Side-chain recognition between a minibinder and a DUF86 protein

The site on this DUF86 domain-containing protein from Bacillales posed a problem of mixed chemistry. Hydrophobic side chains, which favor burial, lay among acidic groups and backbone atoms, which are costly to remove from water without a polar partner. A helical minibinder of 71 residues had to accommodate both.

Target sequence: MYFVDREKIEQTLVYMETLQELLPTITDVSDLKSKLTLERVAYVLIESIIDVGNSMIDGFIMRDPGGYEDIIDILEDEKVVKEQDASALKEVIGLRKQLIQNYSEVGHKEIQQTLSRNVETLKQFPLDIRRYLVEELGPVSAFLPNQS

Starting binder sequence: GEERRRRQRAVVEWVTKMVRRIVVVLRDAIRALARAGGEDRADAAARLERLLRKIAGHLAQYAELLRHVFQ

Structure prediction before any mutation:
Amino acid sequence: MYFVDREKIEQTLVYMETLQELLPTITDVSDLKSKLTLERVAYVLIESIIDVGNSMIDGFIMRDPGGYEDIIDILEDEKVVKEQDASALKEVIGLRKQLIQNYSEVGHKEIQQTLSRNVETLKQFPLDIRRYLVEELGPVSAFLPNQS
Amino acid sequence: GEERRRRQRAVVEWVTKMVRRIVVVLRDAIRALARAGGEDRADAAARLERLLRKIAGHLAQYAELLRHVFQ
């Protein structure tokens, strides 16, 4: 893999898109199965944003993040994501603390509302990553191990 | 040919851009270590060590890319 593991990133983005298709089917979070499903979807979406963000930072030698939300600031500064989408991504990442630290007392309505409110940005994120990879690797893409 | 020279220039420009980013990131990490005190120093040193290892990997890849393009 040269500079950035494009194959691993694409696998992560595809999985995020699969989970985003599942999210609208979780309409009522009153039973334990629906609650656990929402928690898992939220957690994986958040971890995927963080993992992809760190891969971009490392591969394109962006500044070192001070924390999870700073990853989003870096991506905005580098024009990977738009300013308006950065705020939405930070709201979603903000859910991480309760999923990790307060896992027995998760606020499922808050999580569902936050994900629903920010669904368009969550859908846009994979597209933004793919666009950036094409644009920034375009000059050298012919000499990289593919993903074509 | 003209296409080969164009590709060579594009790769050189791209690698140059990446090297400039490396200089900035490394400088900032060294400054952070210099400013760190107490417990923070060990963390700053660990971050610098990881960064140096990452940079070494990138530089090896740039060398391979340049060698391939100028073969």

All structures were computer models, and the binding effects were predicted from them, not measured. Each design was made from the baseline, the best binder up to that point, and compared with it. Every swap was in the binder.

Design 1. What R47T did, in the prediction, was leave binding about as it was. On helix 2, the arginine had formed a salt bridge with target D64, which the shorter threonine only grazed. That ion pair apparently added little, and the swap was not kept.

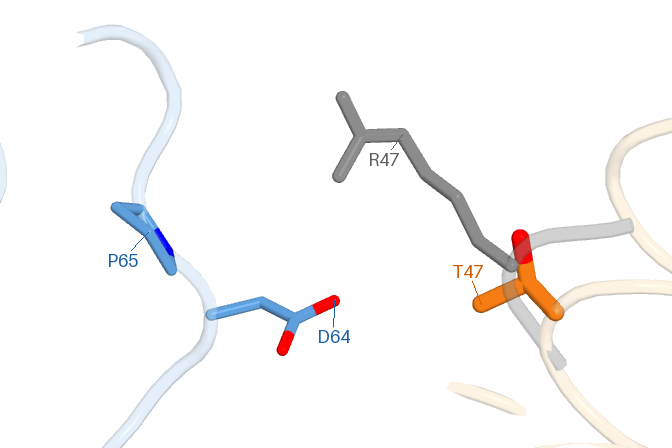
R47T near target D64 and P65, with the old side chain in gray, the new one in orange and target residues in blue. Only one of the repeated predictions is pictured each time, with dashes for its possible hydrogen bonds; a bond that most other predictions lack is treated as absent in the text.

Design 2. The V11I variant was predicted to engage the target about as strongly as the baseline. This helix 1 valine rested on target F143, and isoleucine reached target V140 as well. The extra hydrophobic contact brought no evident benefit, so valine stayed.

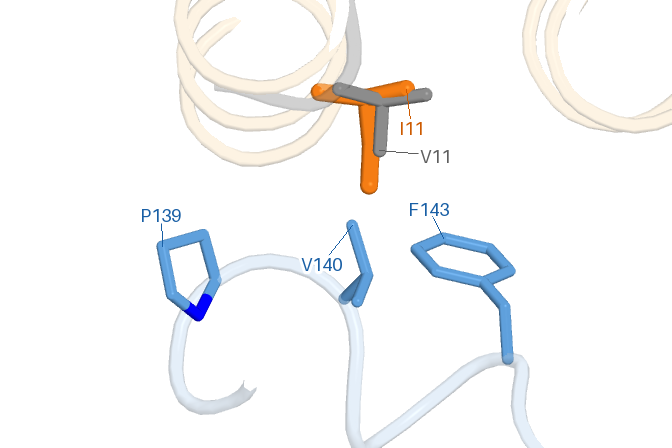
V11I beside target P139, V140 and F143.

Design 3. With W14Y+R47Q, the binder was expected to bind about as tightly as the baseline. On helix 1, tryptophan had lain against target F3 and V140 and hydrogen-bonded to the backbone of target E136, whereas tyrosine lay against target L137 and V140. Glutamine gave up the salt bridge to target D64. Another aromatic ring seemed an adequate substitute, but neither swap was adopted.

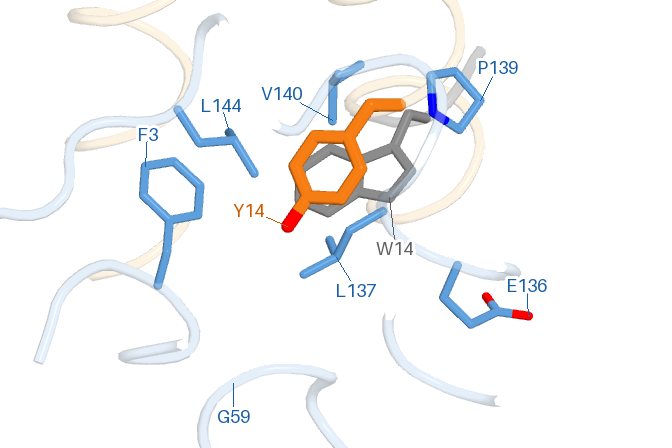
W14Y among target residues including F3, E136, L137 and V140.

Design 4. The computed effect of I22R+K54H was to reduce binding greatly. Binder I22, on helix 1, had touched target I61, while binder K54, on helix 2, had paired with target D58. The variant could not be placed reliably on the target. A charge beside a hydrophobic residue and a lost ion pair were both possible causes, and both swaps were discarded.

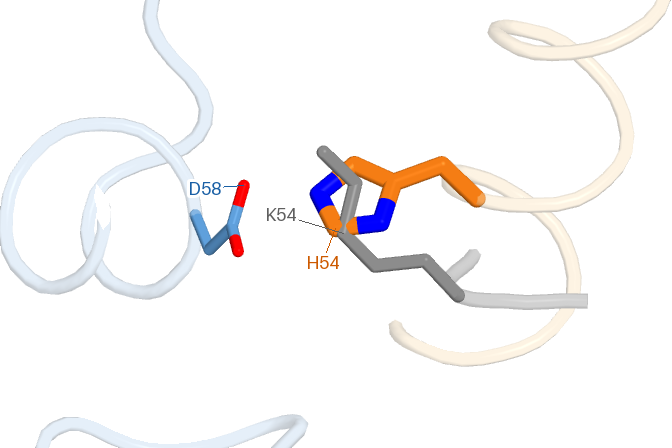
K54H beside target D58.

Design 5. The R21W variant engaged the target far less strongly than the baseline in the model. From helix 1, arginine had hydrogen-bonded to the backbone of target F60, leaned on target I61 and formed a salt bridge with target E78. Tryptophan yielded no dependable binding geometry, plausibly because a rigid, neutral ring could not combine those roles. Arginine was retained.

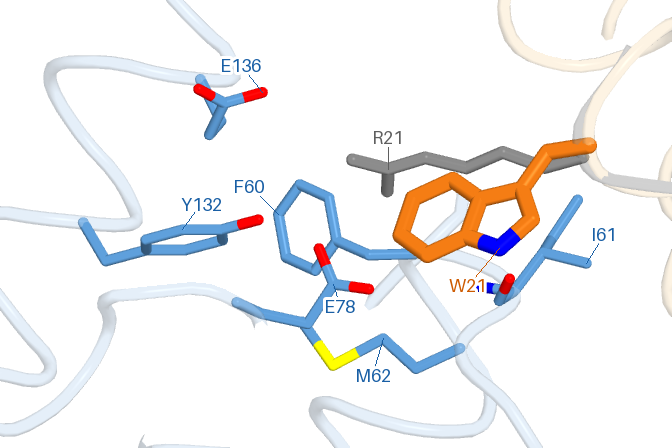
R21W, laid onto the earlier design's pose, near target F60, I61 and E78.

Design 6. With K54R, predicted binding was about as tight as the baseline's. Arginine lay against target D58 and formed a salt bridge with it, just as lysine had. The two cations appeared interchangeable, and the baseline stood.

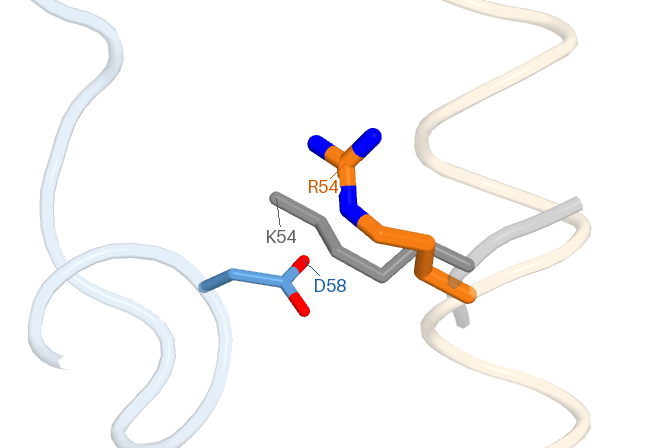
K54R beside target D58.

Design 7. What V25N did was strengthen predicted binding. This helix 1 valine had made a nonpolar contact with target I61, whereas asparagine hydrogen-bonded to that residue's backbone. A compact amide probably suited the spot by satisfying a main-chain group with little added bulk. V25N entered the baseline.

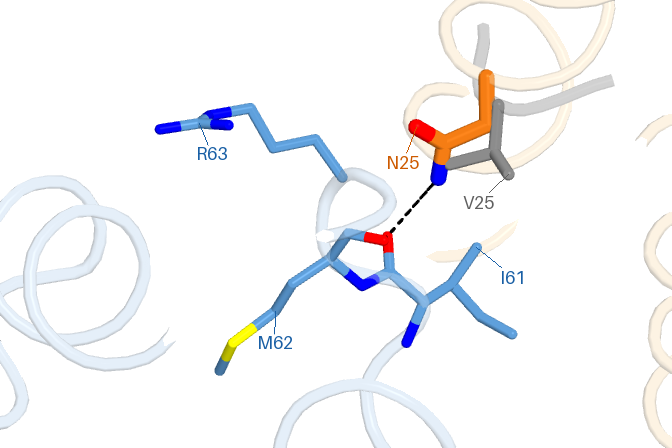
V25N near target I61, M62 and R63.

Design 8. The V69N variant was computed to engage the target less strongly than the baseline. Near the end of helix 2, valine's packing against target F143 gave way to a hydrogen bond with that residue's backbone. Binder V11 also lost target V140, and binder W14 lost target P139. The new bond may not have repaid the lost hydrophobic contact, and the design was set aside.

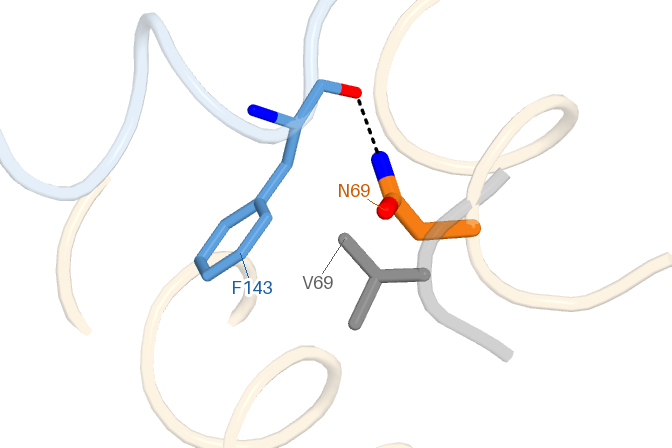
V69N beside target F143.

Design 9. With N25R+Y62H, the binder was predicted to bind less tightly than the baseline. Arginine lay along target M62 and R63 but lacked asparagine's bond to the backbone of target I61. On helix 2, tyrosine had rested on target F3, while histidine found no lasting partner. Either loss could have been responsible, and neither swap was kept.

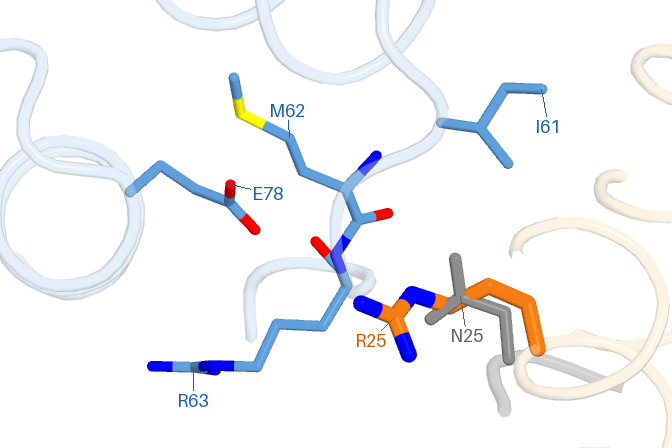
N25R near target I61, M62, R63 and E78.

Design 10. The modelled effect of R21L was a large drop in binding, and no trustworthy complex emerged. Leucine offered a hydrophobic surface, but nothing to replace arginine's bonds to target E78 and the backbone of target F60. Together with the tryptophan result, this suggested that the position depended on its charged, hydrogen-bonding tip. Arginine stayed.

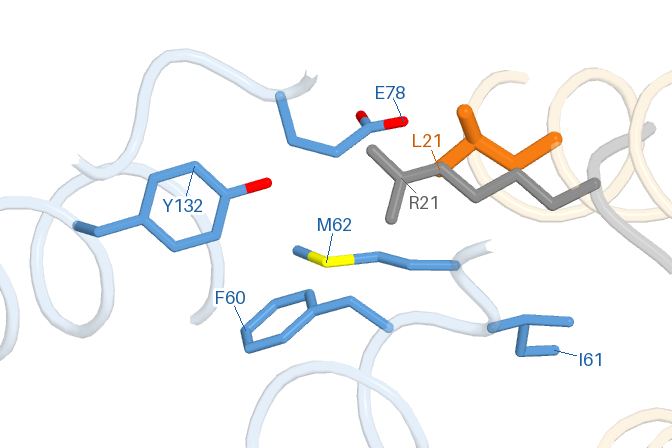
R21L near target F60, I61 and E78.

Design 11. The K54L variant was predicted to engage the target more strongly than the baseline. Leucine surrendered the salt bridge to target D58 but still lay against it, and also reached target I61. Binder R50 took up the pairing with target D58, binder M18 met target I61, and binder R47 bonded to the backbone of target P65. The gain probably came from extending the hydrophobic contact while a neighbor satisfied the acid. K54L was carried forward.

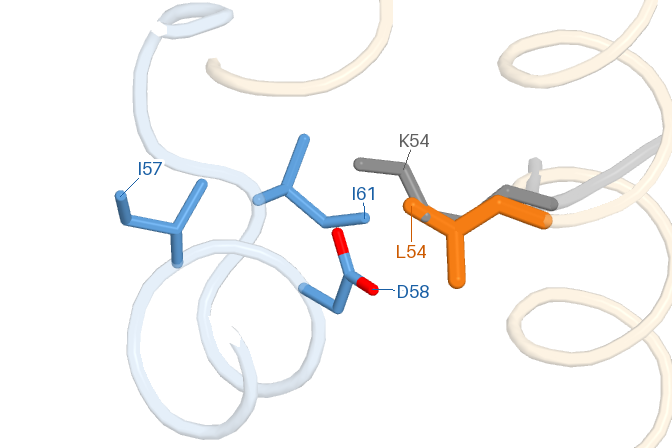
K54L near target I57, D58 and I61.

Design 12. With M18V, computed binding was far weaker than the baseline's. Methionine had stretched from helix 1 to target F60 and I61, of which valine reached only I61. Binder W14 shifted its contacts too, gaining target F60 but losing target F3 and its bond to the backbone of target E136. The short, branched side chain likely left a gap that its neighbor filled poorly, and the swap was dropped.

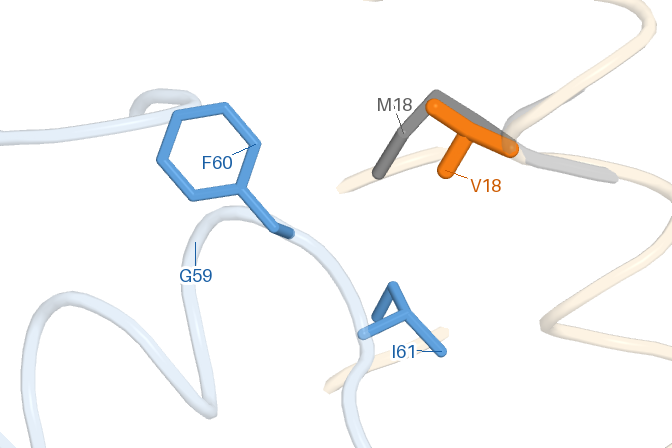
M18V near target G59, F60 and I61.

Design 13. What H58N did was sharply reduce predicted binding. This helix 2 histidine had nestled among target F3, G59 and I61 while hydrogen-bonding to the backbone of target D58. Asparagine only brushed those residues, which suggested that polarity was insufficient without the ring's size and reach. Histidine remained.

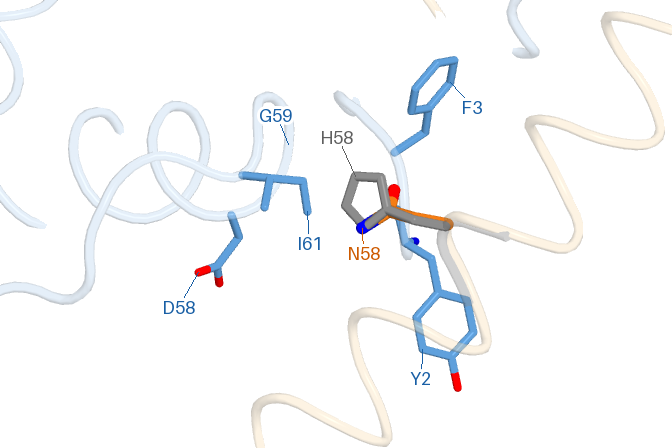
H58N among target Y2, F3, D58, G59 and I61.

Design 14. The Q61S variant was expected to engage the target about as strongly as the baseline. From helix 2, glutamine had lain across target M1, Y2 and F3, bonding to the backbones of M1 and F3. Serine kept only the bond to target M1, while binder H58 gained one to the backbone of target G59. Either this compensated or the lost contacts mattered little. The baseline was unchanged.

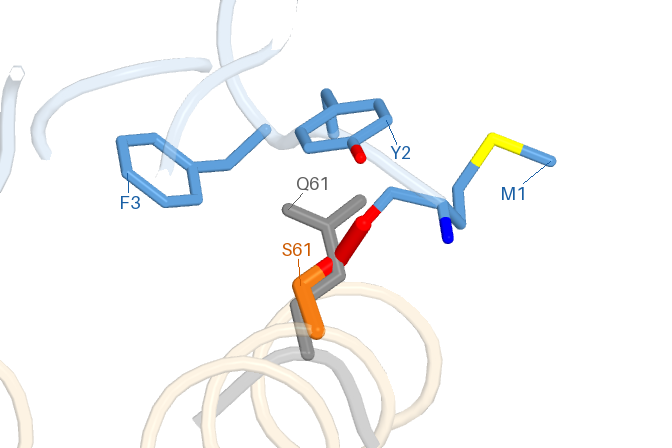
Q61S beside target M1, Y2 and F3.

Design 15. With N25Y, the binder was modelled as binding far less tightly than the baseline. Tyrosine spread along the target loop from I61 to D64 and hydrogen-bonded to D64, giving up asparagine's bond to the backbone of target I61. Binder R47 also lost its bond to target P65. The broader contacts did not explain so large a drop, although the ring may have crowded the loop. Asparagine was retained.

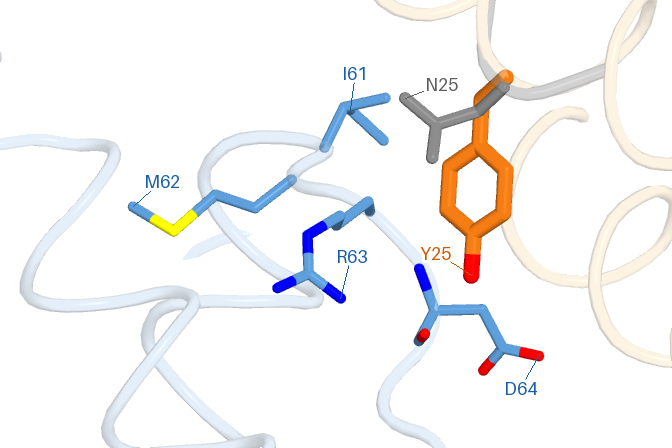
N25Y beside target I61, M62, R63 and D64.

Design 16. The predicted effect of H68Y was to leave binding much as it was. Both rings rested on target F143 from the end of helix 2, and tyrosine found no further partner. Either seemed sufficient, so histidine stayed.

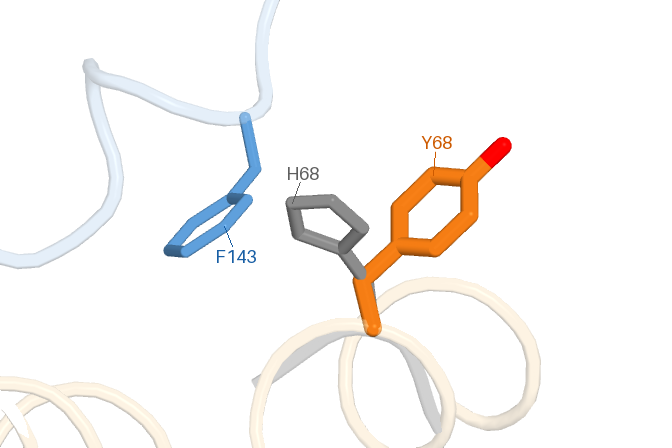
H68Y beside target F143.

Design 17. The L54H+Y62R variant was computed to engage the target far less strongly than the baseline. Histidine bonded to the backbone of target D58 but lost target I61, and binder R50 no longer paired with that aspartate. Arginine scarcely reached target F3, on which tyrosine had rested. Making both hydrophobic contacts more polar was the likely cost, though the shares could not be separated. Neither swap was kept.

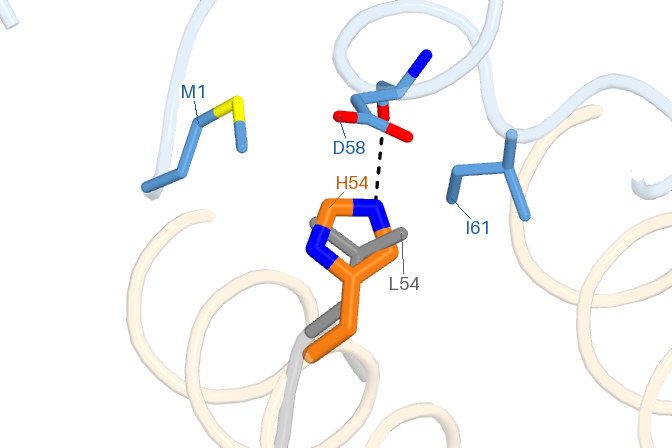
L54H near target M1, D58 and I61.

Design 18. With I55Y+V69N, the binder was predicted to bind more tightly than the baseline. On helix 2, isoleucine had made no sustained contact, whereas tyrosine reached target I61. Asparagine both lay against target F143 and bonded to its backbone. Binder A10 gained target F143, binder L54 lost target I61, and binder N25 moved its backbone bond from target I61 to M62. Since V69N alone had weakened predicted binding on an earlier baseline, tyrosine was a plausible contributor, but the two may have acted together. Both were carried forward.

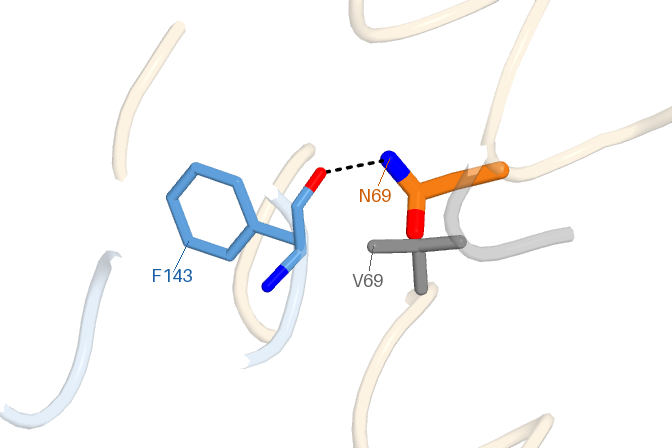
V69N beside target F143.

Design 19. What Y55L did was greatly reduce modelled binding. Leucine still touched target I61, so that contact alone did not explain the result. Elsewhere, binder N25 returned its bond from target M62 to I61, binder L51 lost target D64, and binder Q61 lost its bond to target M1. The larger ring may have supported a better overall fit, and tyrosine was kept.

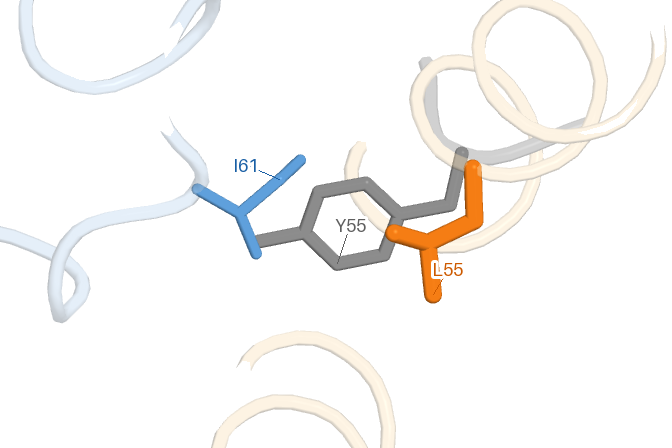
Y55L beside target I61.

The best binder overall was design 18, which carried V25N+K54L+I55Y+V69N. It was predicted to bind far better than the starting design, with a confidently modelled interface.

Final binder sequence: GEERRRRQRAVVEWVTKMVRRIVVNLRDAIRALARAGGEDRADAAARLERLLRLYAGHLAQYAELLRHNFQ

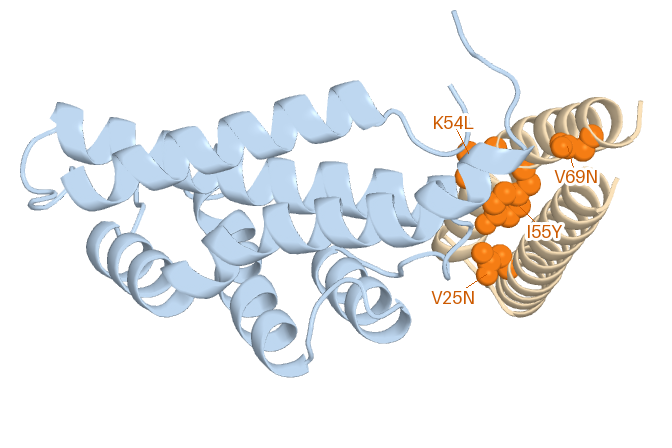
The whole final complex, with the target in pale blue, the binder in pale orange and side chains that differ from the start as orange spheres.

Taken together, the predictions favored a binder that surrounded target I61 while satisfying the backbone and acids nearby. On helix 1, this meant arginine at 21 for target F60 and E78, a long hydrophobic methionine at 18, and a compact, hydrogen-bonding asparagine at 25. On helix 2, it meant leucine at 54, with binder R50 pairing with target D58, and the rings of tyrosine at 55 and histidine at 58. Binder I22 and Y62 seemed worth preserving, although they were changed only in pairs, and asparagine at 69 was favored only alongside tyrosine at 55. Binder positions 11, 14, 47, 61 and 68 tolerated the swaps tried, with 14 and 68 remaining aromatic. The predictions argued most strongly against a neutral hydrophobic residue at 21, a bulky ring at 25, and smaller side chains at 18, 55 or 58.